Nanobody replacements against a PRC-barrel domain protein

The starting design is a nanobody (VHH) with no reliably predicted position on its target, a PRC-barrel domain-containing protein from Methanobacteriales.

Target: MLVSEVLGKKVLDKNALEVGKVSDMDIDLEKGMINSVIISKGELSLKPQTFIVNINEIQKVGDYILISIAAEEVEETSKTPKKEPTKLSLGKEE

Starting nanobody: QVQLVESGGGSVQAGGSLRLSCAASGYTISTRTMAWFRQAPGKGDERVAVIVGSLDYTNYADSVKGRFTISQDNAKNTVYLQMNSLKPEDTALYYCASSDLASDDPNKYNWGQGTQVTVSS

All structures and effects here come from comparing computer predictions, and none is measured. Each variant is built on and compared with the best design so far. Replacements are always in the binder, which is numbered sequentially along its chain.

1. Q: With no defined contacts yet, what do Leu55→Pro and Asn59→Ala in CDR2 and Ala102→Leu in CDR3 do?

A: Predicted affinity is essentially unchanged, and the binder still has no dependable placement. The starting design stays.

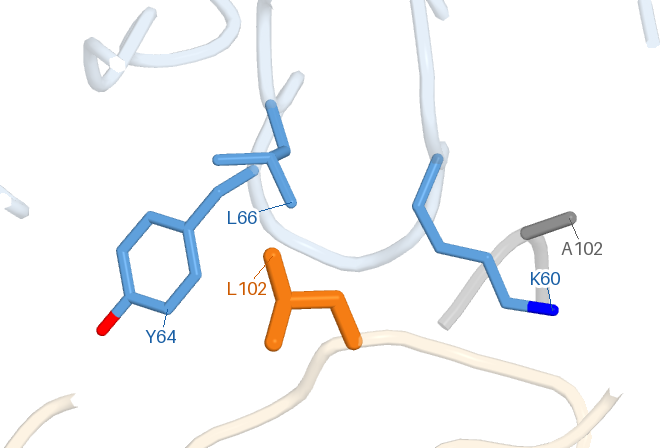
Ala102→Leu near target Lys60, Tyr64 and Leu66, with the old binder overlaid on the new pose (old side chain gray, new orange, target blue). Throughout, dashed lines are the polar contacts of just the one model drawn; some don't hold up in repeat predictions, and the text doesn't count them.

2. Q: What about Ser99→Ile and Asp105→Glu, both at CDR3 positions without established contacts?

A: Predicted affinity increases greatly, and both are kept. The binder now takes a defined position, with Ile99 grazing target Ala16 and Leu17 and Glu105 making no lasting contact. Such light contact hardly explains the gain, so the pair may help by shaping CDR3.

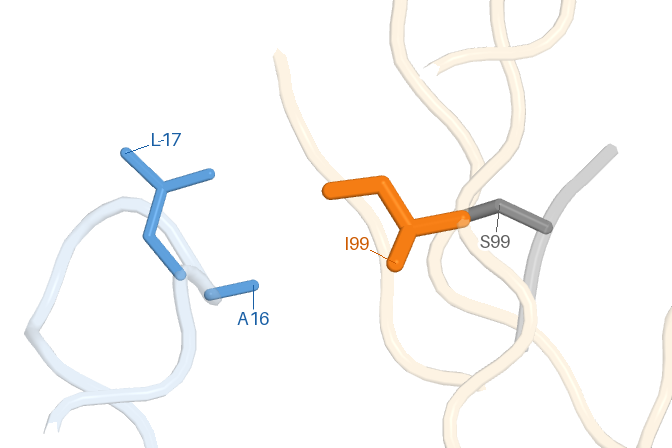
Ser99→Ile with target Ala16 and Leu17.

3. Q: Arg32 in CDR1 has no stable contact, while Leu55 rests against target Gly62, Tyr64 and Leu66. How do Arg32→Tyr and Leu55→Phe fare?

A: The variant outperforms in silico and is carried forward. Phe55 keeps those contacts, adds target Lys60 and Val61, and forms a backbone hydrogen bond to Lys60. The ring plausibly suits this largely nonpolar patch, though Tyr32 could contribute without touching the target.

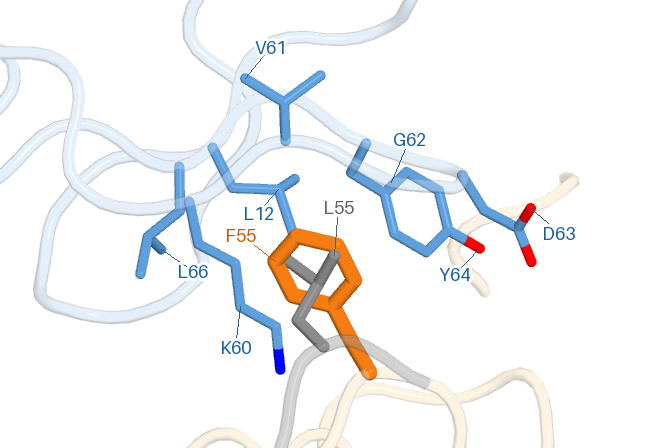
Leu55→Phe with target Lys60, Val61, Gly62, Tyr64 and Leu66.

4. Q: In CDR1, Ile29 has no steady partner, and Thr33 lies against target Ala16, hydrogen bonding to its backbone. Phe55 covers the Lys60–Leu66 patch. What follows from Ile29→Leu, Thr33→Ala and Phe55→Leu?

A: These are expected to enhance affinity, and all three are kept. Leu29 makes no steady contact, Ala33 only brushes Ala16, and Leu55 gives up Val61 and the hydrogen bond. However, binder Tyr57 gains contact with target Gln59 and Lys60, and binder Tyr109 with target Leu17. The binder may settle better overall, but no single replacement can be credited.

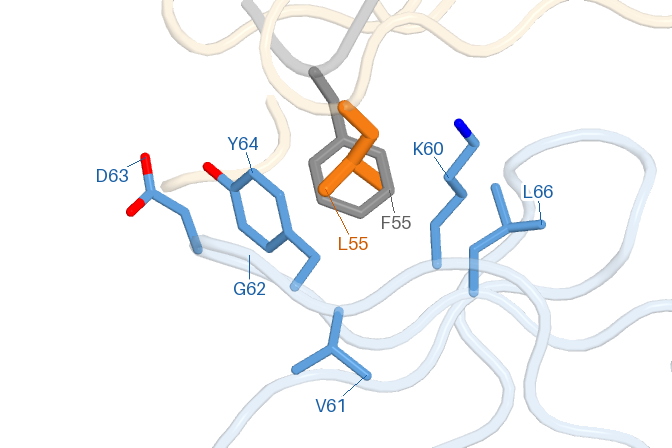
Phe55→Leu with target Lys60, Val61, Gly62, Tyr64 and Leu66.

5. Q: Tyr57 in CDR2 lies against target Lys14, Gln59, Lys60 and Leu66 and hydrogen bonds to the Lys14 backbone. Leu101 in CDR3 contacts target Leu12 and Tyr64, with a backbone hydrogen bond to Lys10. Ala102 skims Lys10 and Tyr64. What do Tyr57→Asn, Leu101→Ile and Ala102→Arg do?

A: Predicted affinity decreases sharply, so they are dropped. The binder's placement becomes uncertain. Losing the broad ring, changing the leucine's shape or adding positive charge near Lys10 could each be responsible.

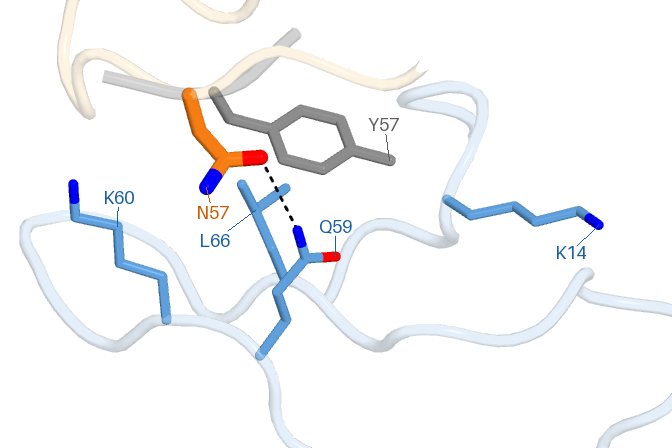
Tyr57→Asn with target Lys14, Gln59, Lys60 and Leu66.

6. Q: In CDR3, Asn107 contacts target Leu17 and Glu18 and hydrogen bonds to the Glu18 backbone, while Lys108 has no regular partner. How about Asn107→His and Lys108→His?

A: This pair underperforms in silico and is set aside. His107 merely grazes Leu17, and binder Pro106 loses Glu18. The ring probably cannot reproduce the compact amide's hydrogen bond.

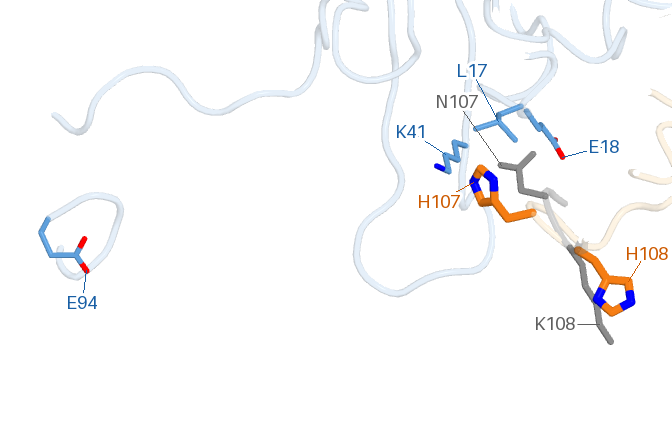
Asn107→His and Lys108→His with target Leu17, Glu18, Lys41 and Glu94.

7. Q: Val50 in CDR2 sits against target Asn15, and Pro106 in CDR3 against target Glu18. What comes of Val50→Tyr and Pro106→Asp?

A: They are expected to reduce affinity greatly and are discarded. Tyr50 contacts target Lys14 and bonds to its backbone, while binder Tyr57 and Asn59 lose their bonds there, suggesting that it crowds them out. Asp106 has no steady contact, perhaps repelled by Glu18. Binder Arg47 gains a hydrogen bond to target Asn15, and binder Asp104 a salt bridge to target Lys21, without compensating.

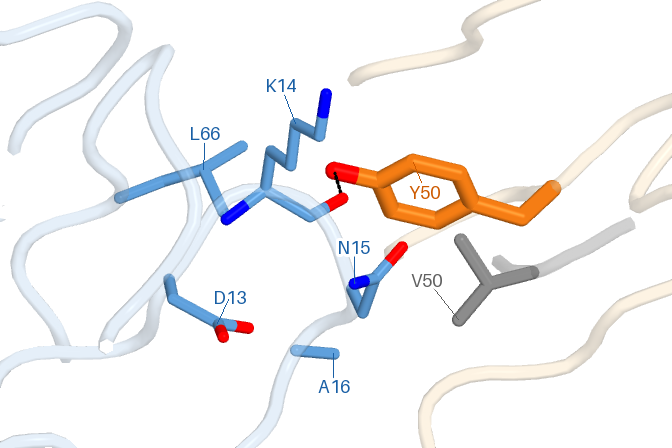
Val50→Tyr with target Lys14, Asn15 and Ala16.

8. Q: Ser54 in CDR2 lightly touches target Tyr64, and Asn107 holds target Leu17 and Glu18. What do Ser54→Thr and Asn107→Glu bring?

A: Predicted affinity decreases, and neither is kept. Thr54 meets Tyr64 and hydrogen bonds to target Asp63, and the Asp104 salt bridge reappears. Glu107 retains Leu17 and the backbone bond, but both it and Pro106 stop packing against Glu18. Neighboring negative charges may be the cost.

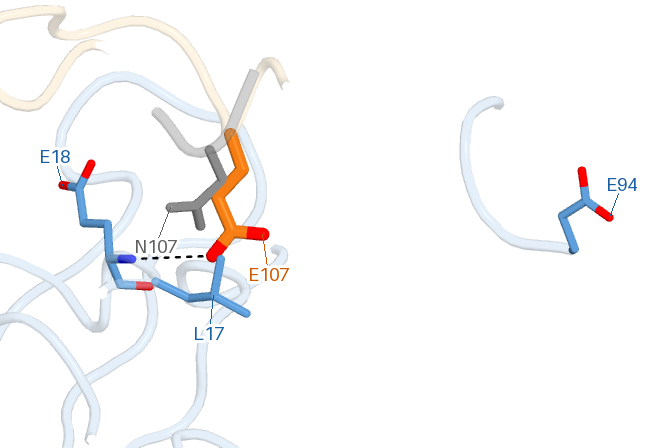
Asn107→Glu with target Leu17, Glu18 and Glu94.

9. Q: Ala33 brushes target Ala16, Ile99 brushes Ala16 and Leu17, and Ser103 in CDR3 has a backbone hydrogen bond to target Lys10. How do Ala33→Gly, Ile99→Thr and Ser103→Arg compare?

A: The variant underperforms badly in silico and is dropped. Gly33 and Thr99 lose their contacts, although Arg103 keeps the bond and the Asp104 salt bridge forms. Those light nonpolar contacts may matter more than they appear to, or arginine may be unwelcome beside Lys10.

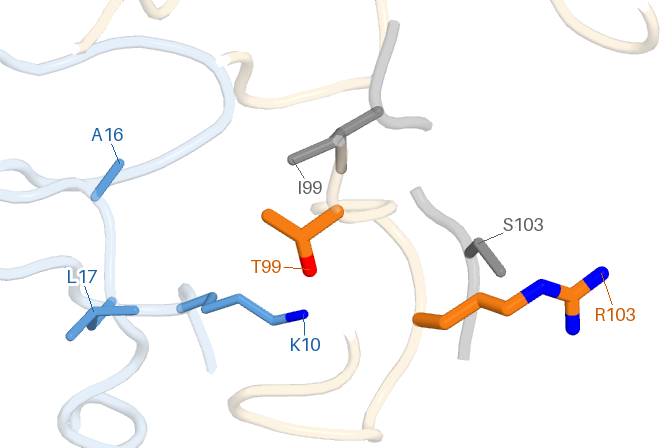
Ser103→Arg and Ile99→Thr with target Lys10, Ala16 and Leu17.

10. Q: Thr31 in CDR1 just reaches target Tyr64, and Lys108 has no lasting contact. What happens with Thr31→Ser and Lys108→Asn?

A: Predicted affinity holds about level, and the best design so far stays. Ser31 still skims Tyr64 and Asn108 remains unengaged, so both positions seem peripheral.

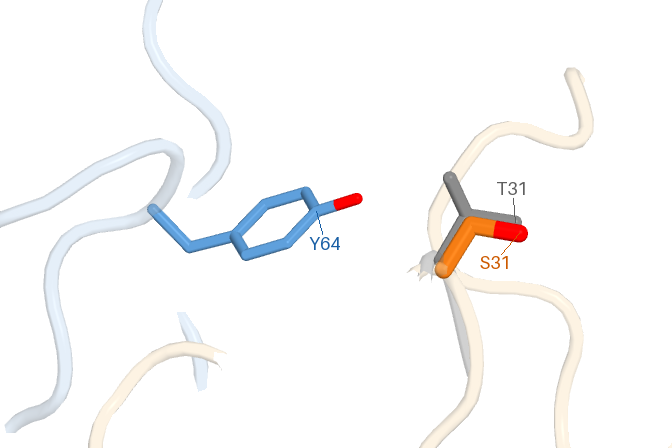
Thr31→Ser with target Tyr64.

11. Q: Binder Asn59 hydrogen bonds to the target Lys14 backbone, and Leu101 engages target Lys10, Leu12 and Tyr64. What do Asn59→Gly and Leu101→Val do?

A: A large decrease in predicted affinity rules them out, and no reliable pose remains. Glycine has no side chain for hydrogen bonding. Valine, like the earlier isoleucine, branches close to the backbone and may fit poorly against Leu12 and Tyr64.

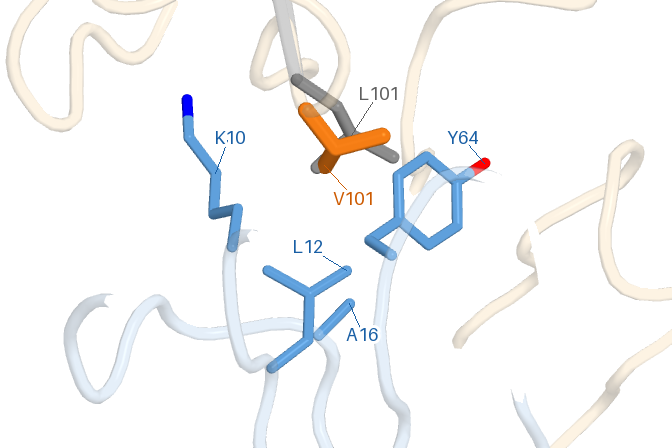
Leu101→Val with target Lys10, Leu12, Ala16 and Tyr64.

12. Q: Ala33 grazes target Ala16, and Asn107 lies along target Leu17 and Glu18. What about Ala33→Met and Asn107→Phe?

A: They are expected to reduce affinity severely and are not kept. The binder no longer settles in a clear position. Both add bulk against the same target loop, which may crowd it, and phenylalanine's side chain cannot replace the amide's hydrogen bond.

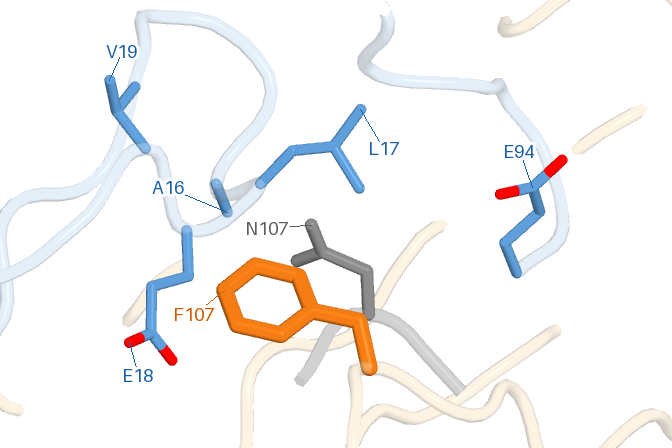
Asn107→Phe with target Ala16, Leu17 and Glu18, the variant overlaid on the earlier design's pose.

13. Q: Asn59 bonds to the target Lys14 backbone, and Tyr109 in CDR3 covers target Leu17. How do Asn59→Gln and Tyr109→Gln fare?

A: The pair underperforms in silico and is dropped. Each glutamine only grazes the former partner, and Pro106 loses target Glu18. The longer amide at 59 probably misses the bonding geometry, while the one at 109 offers less nonpolar surface than a ring.

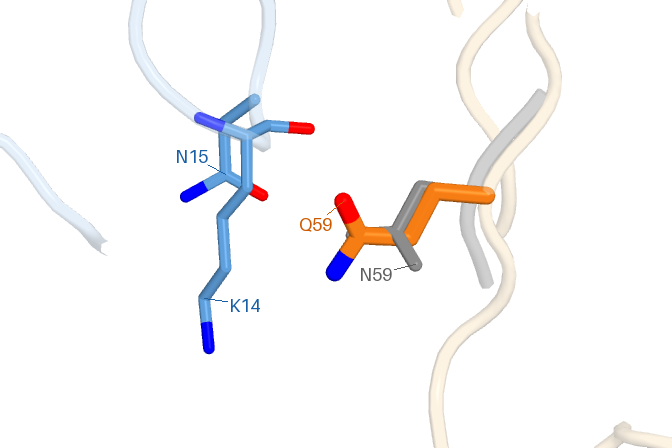
Asn59→Gln with target Lys14 and Asn15.

14. Q: Leu55 rests against target Lys60, Gly62, Tyr64 and Leu66, and Tyr109 against target Leu17. What follows from Leu55→Arg and Tyr109→Glu?

A: Predicted affinity decreases steeply, and both are discarded. The pose becomes unreliable, plausibly because charges now face two largely nonpolar surfaces, with arginine also close to Lys60.

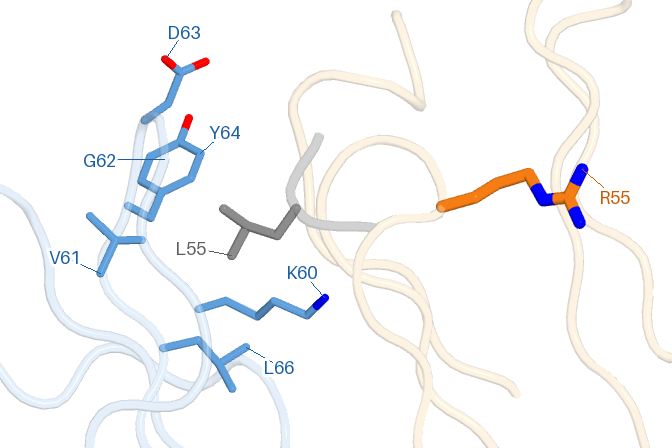
Leu55→Arg with target Lys60, Gly62, Tyr64 and Leu66, the variant overlaid on the earlier design's pose.

15. Q: In CDR2, Val52 lightly touches target Ala16, and Asp56 target Lys60. What do Val52→Tyr and Asp56→Tyr do?

A: This variant underperforms by a wide margin in silico and is set aside. No dependable placement emerges. The rings may lack room, or removing negative charge near Lys60 may hurt.

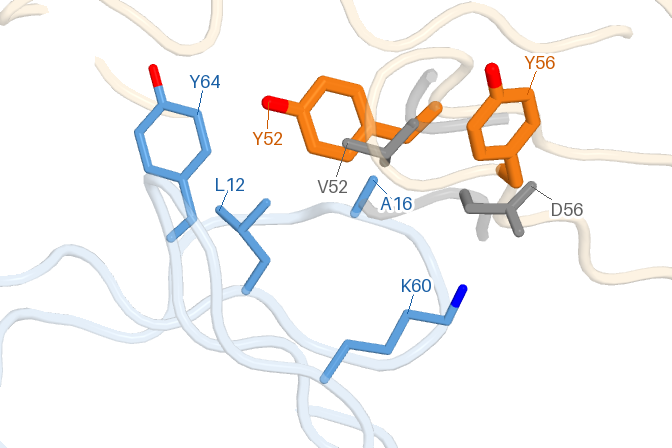
Val52→Tyr and Asp56→Tyr with target Leu12, Ala16, Lys60 and Tyr64.

16. Q: Ala33 skims target Ala16, and Pro106 lies against target Glu18. How about Ala33→His and Pro106→His?

A: They are expected to reduce affinity and are not kept. His33 contacts Ala16 and Leu17 and bonds to the Ala16 backbone, while His106 contacts and bonds to Glu18. Yet binder Leu55 loses target Lys60 and Gly62, and binder Tyr57 loses target Gln59. The added bulk may tilt CDR2 away.

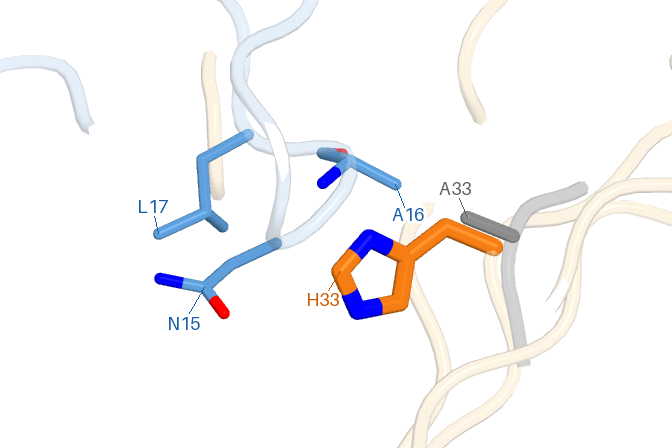
Ala33→His with target Asn15, Ala16 and Leu17.

The best design overall is variant 4, which far outperforms the start in silico and has a confidently predicted interface. It carries Ile29→Leu, Arg32→Tyr, Thr33→Ala, Ser99→Ile and Asp105→Glu, with position 55 back to leucine.

Final nanobody: QVQLVESGGGSVQAGGSLRLSCAASGYTLSTYAMAWFRQAPGKGDERVAVIVGSLDYTNYADSVKGRFTISQDNAKNTVYLQMNSLKPEDTALYYCASIDLASDEPNKYNWGQGTQVTVSS

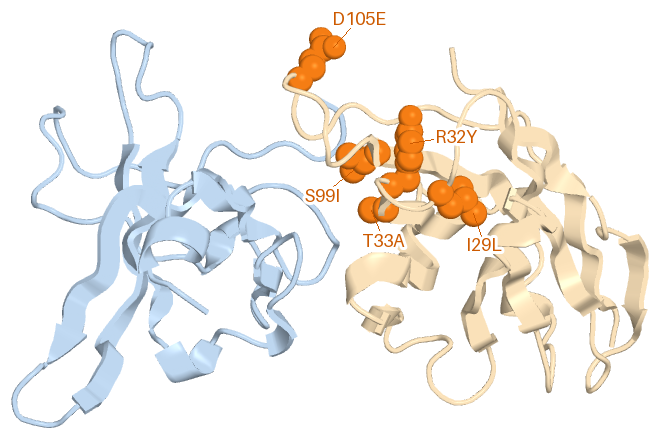
The final complex, with the target pale blue, the binder pale orange and side chains that differ from the start as orange spheres.

What does this target want? Since replacements came in groups, individual preferences are inferences. The predictions favor nonpolar side chains on the surface around target Leu12, Tyr64 and Leu66: leucine or phenylalanine at binder 55, leucine at 101 and tyrosine at 57. Along the target's Lys14–Glu18 loop, they favor asparagines at binder 59 and 107, which join Tyr57 in hydrogen bonding to its backbone. Binder Arg47 and Val50 meet target Asn15, Pro106 meets Glu18 and Tyr109 covers Leu17, while Leu101 and Ser103 make backbone hydrogen bonds to Lys10. The Ile99 and Glu105 pair is favored too, as is alanine at 33.

The predictions disfavor bulk at binder 33, 50, 52 and 107, isoleucine or valine at 101, charges on the nonpolar patches, and acids beside target Glu18. Extra hydrogen bonds or salt bridges do not raise predicted affinity in the variants that give up these central contacts.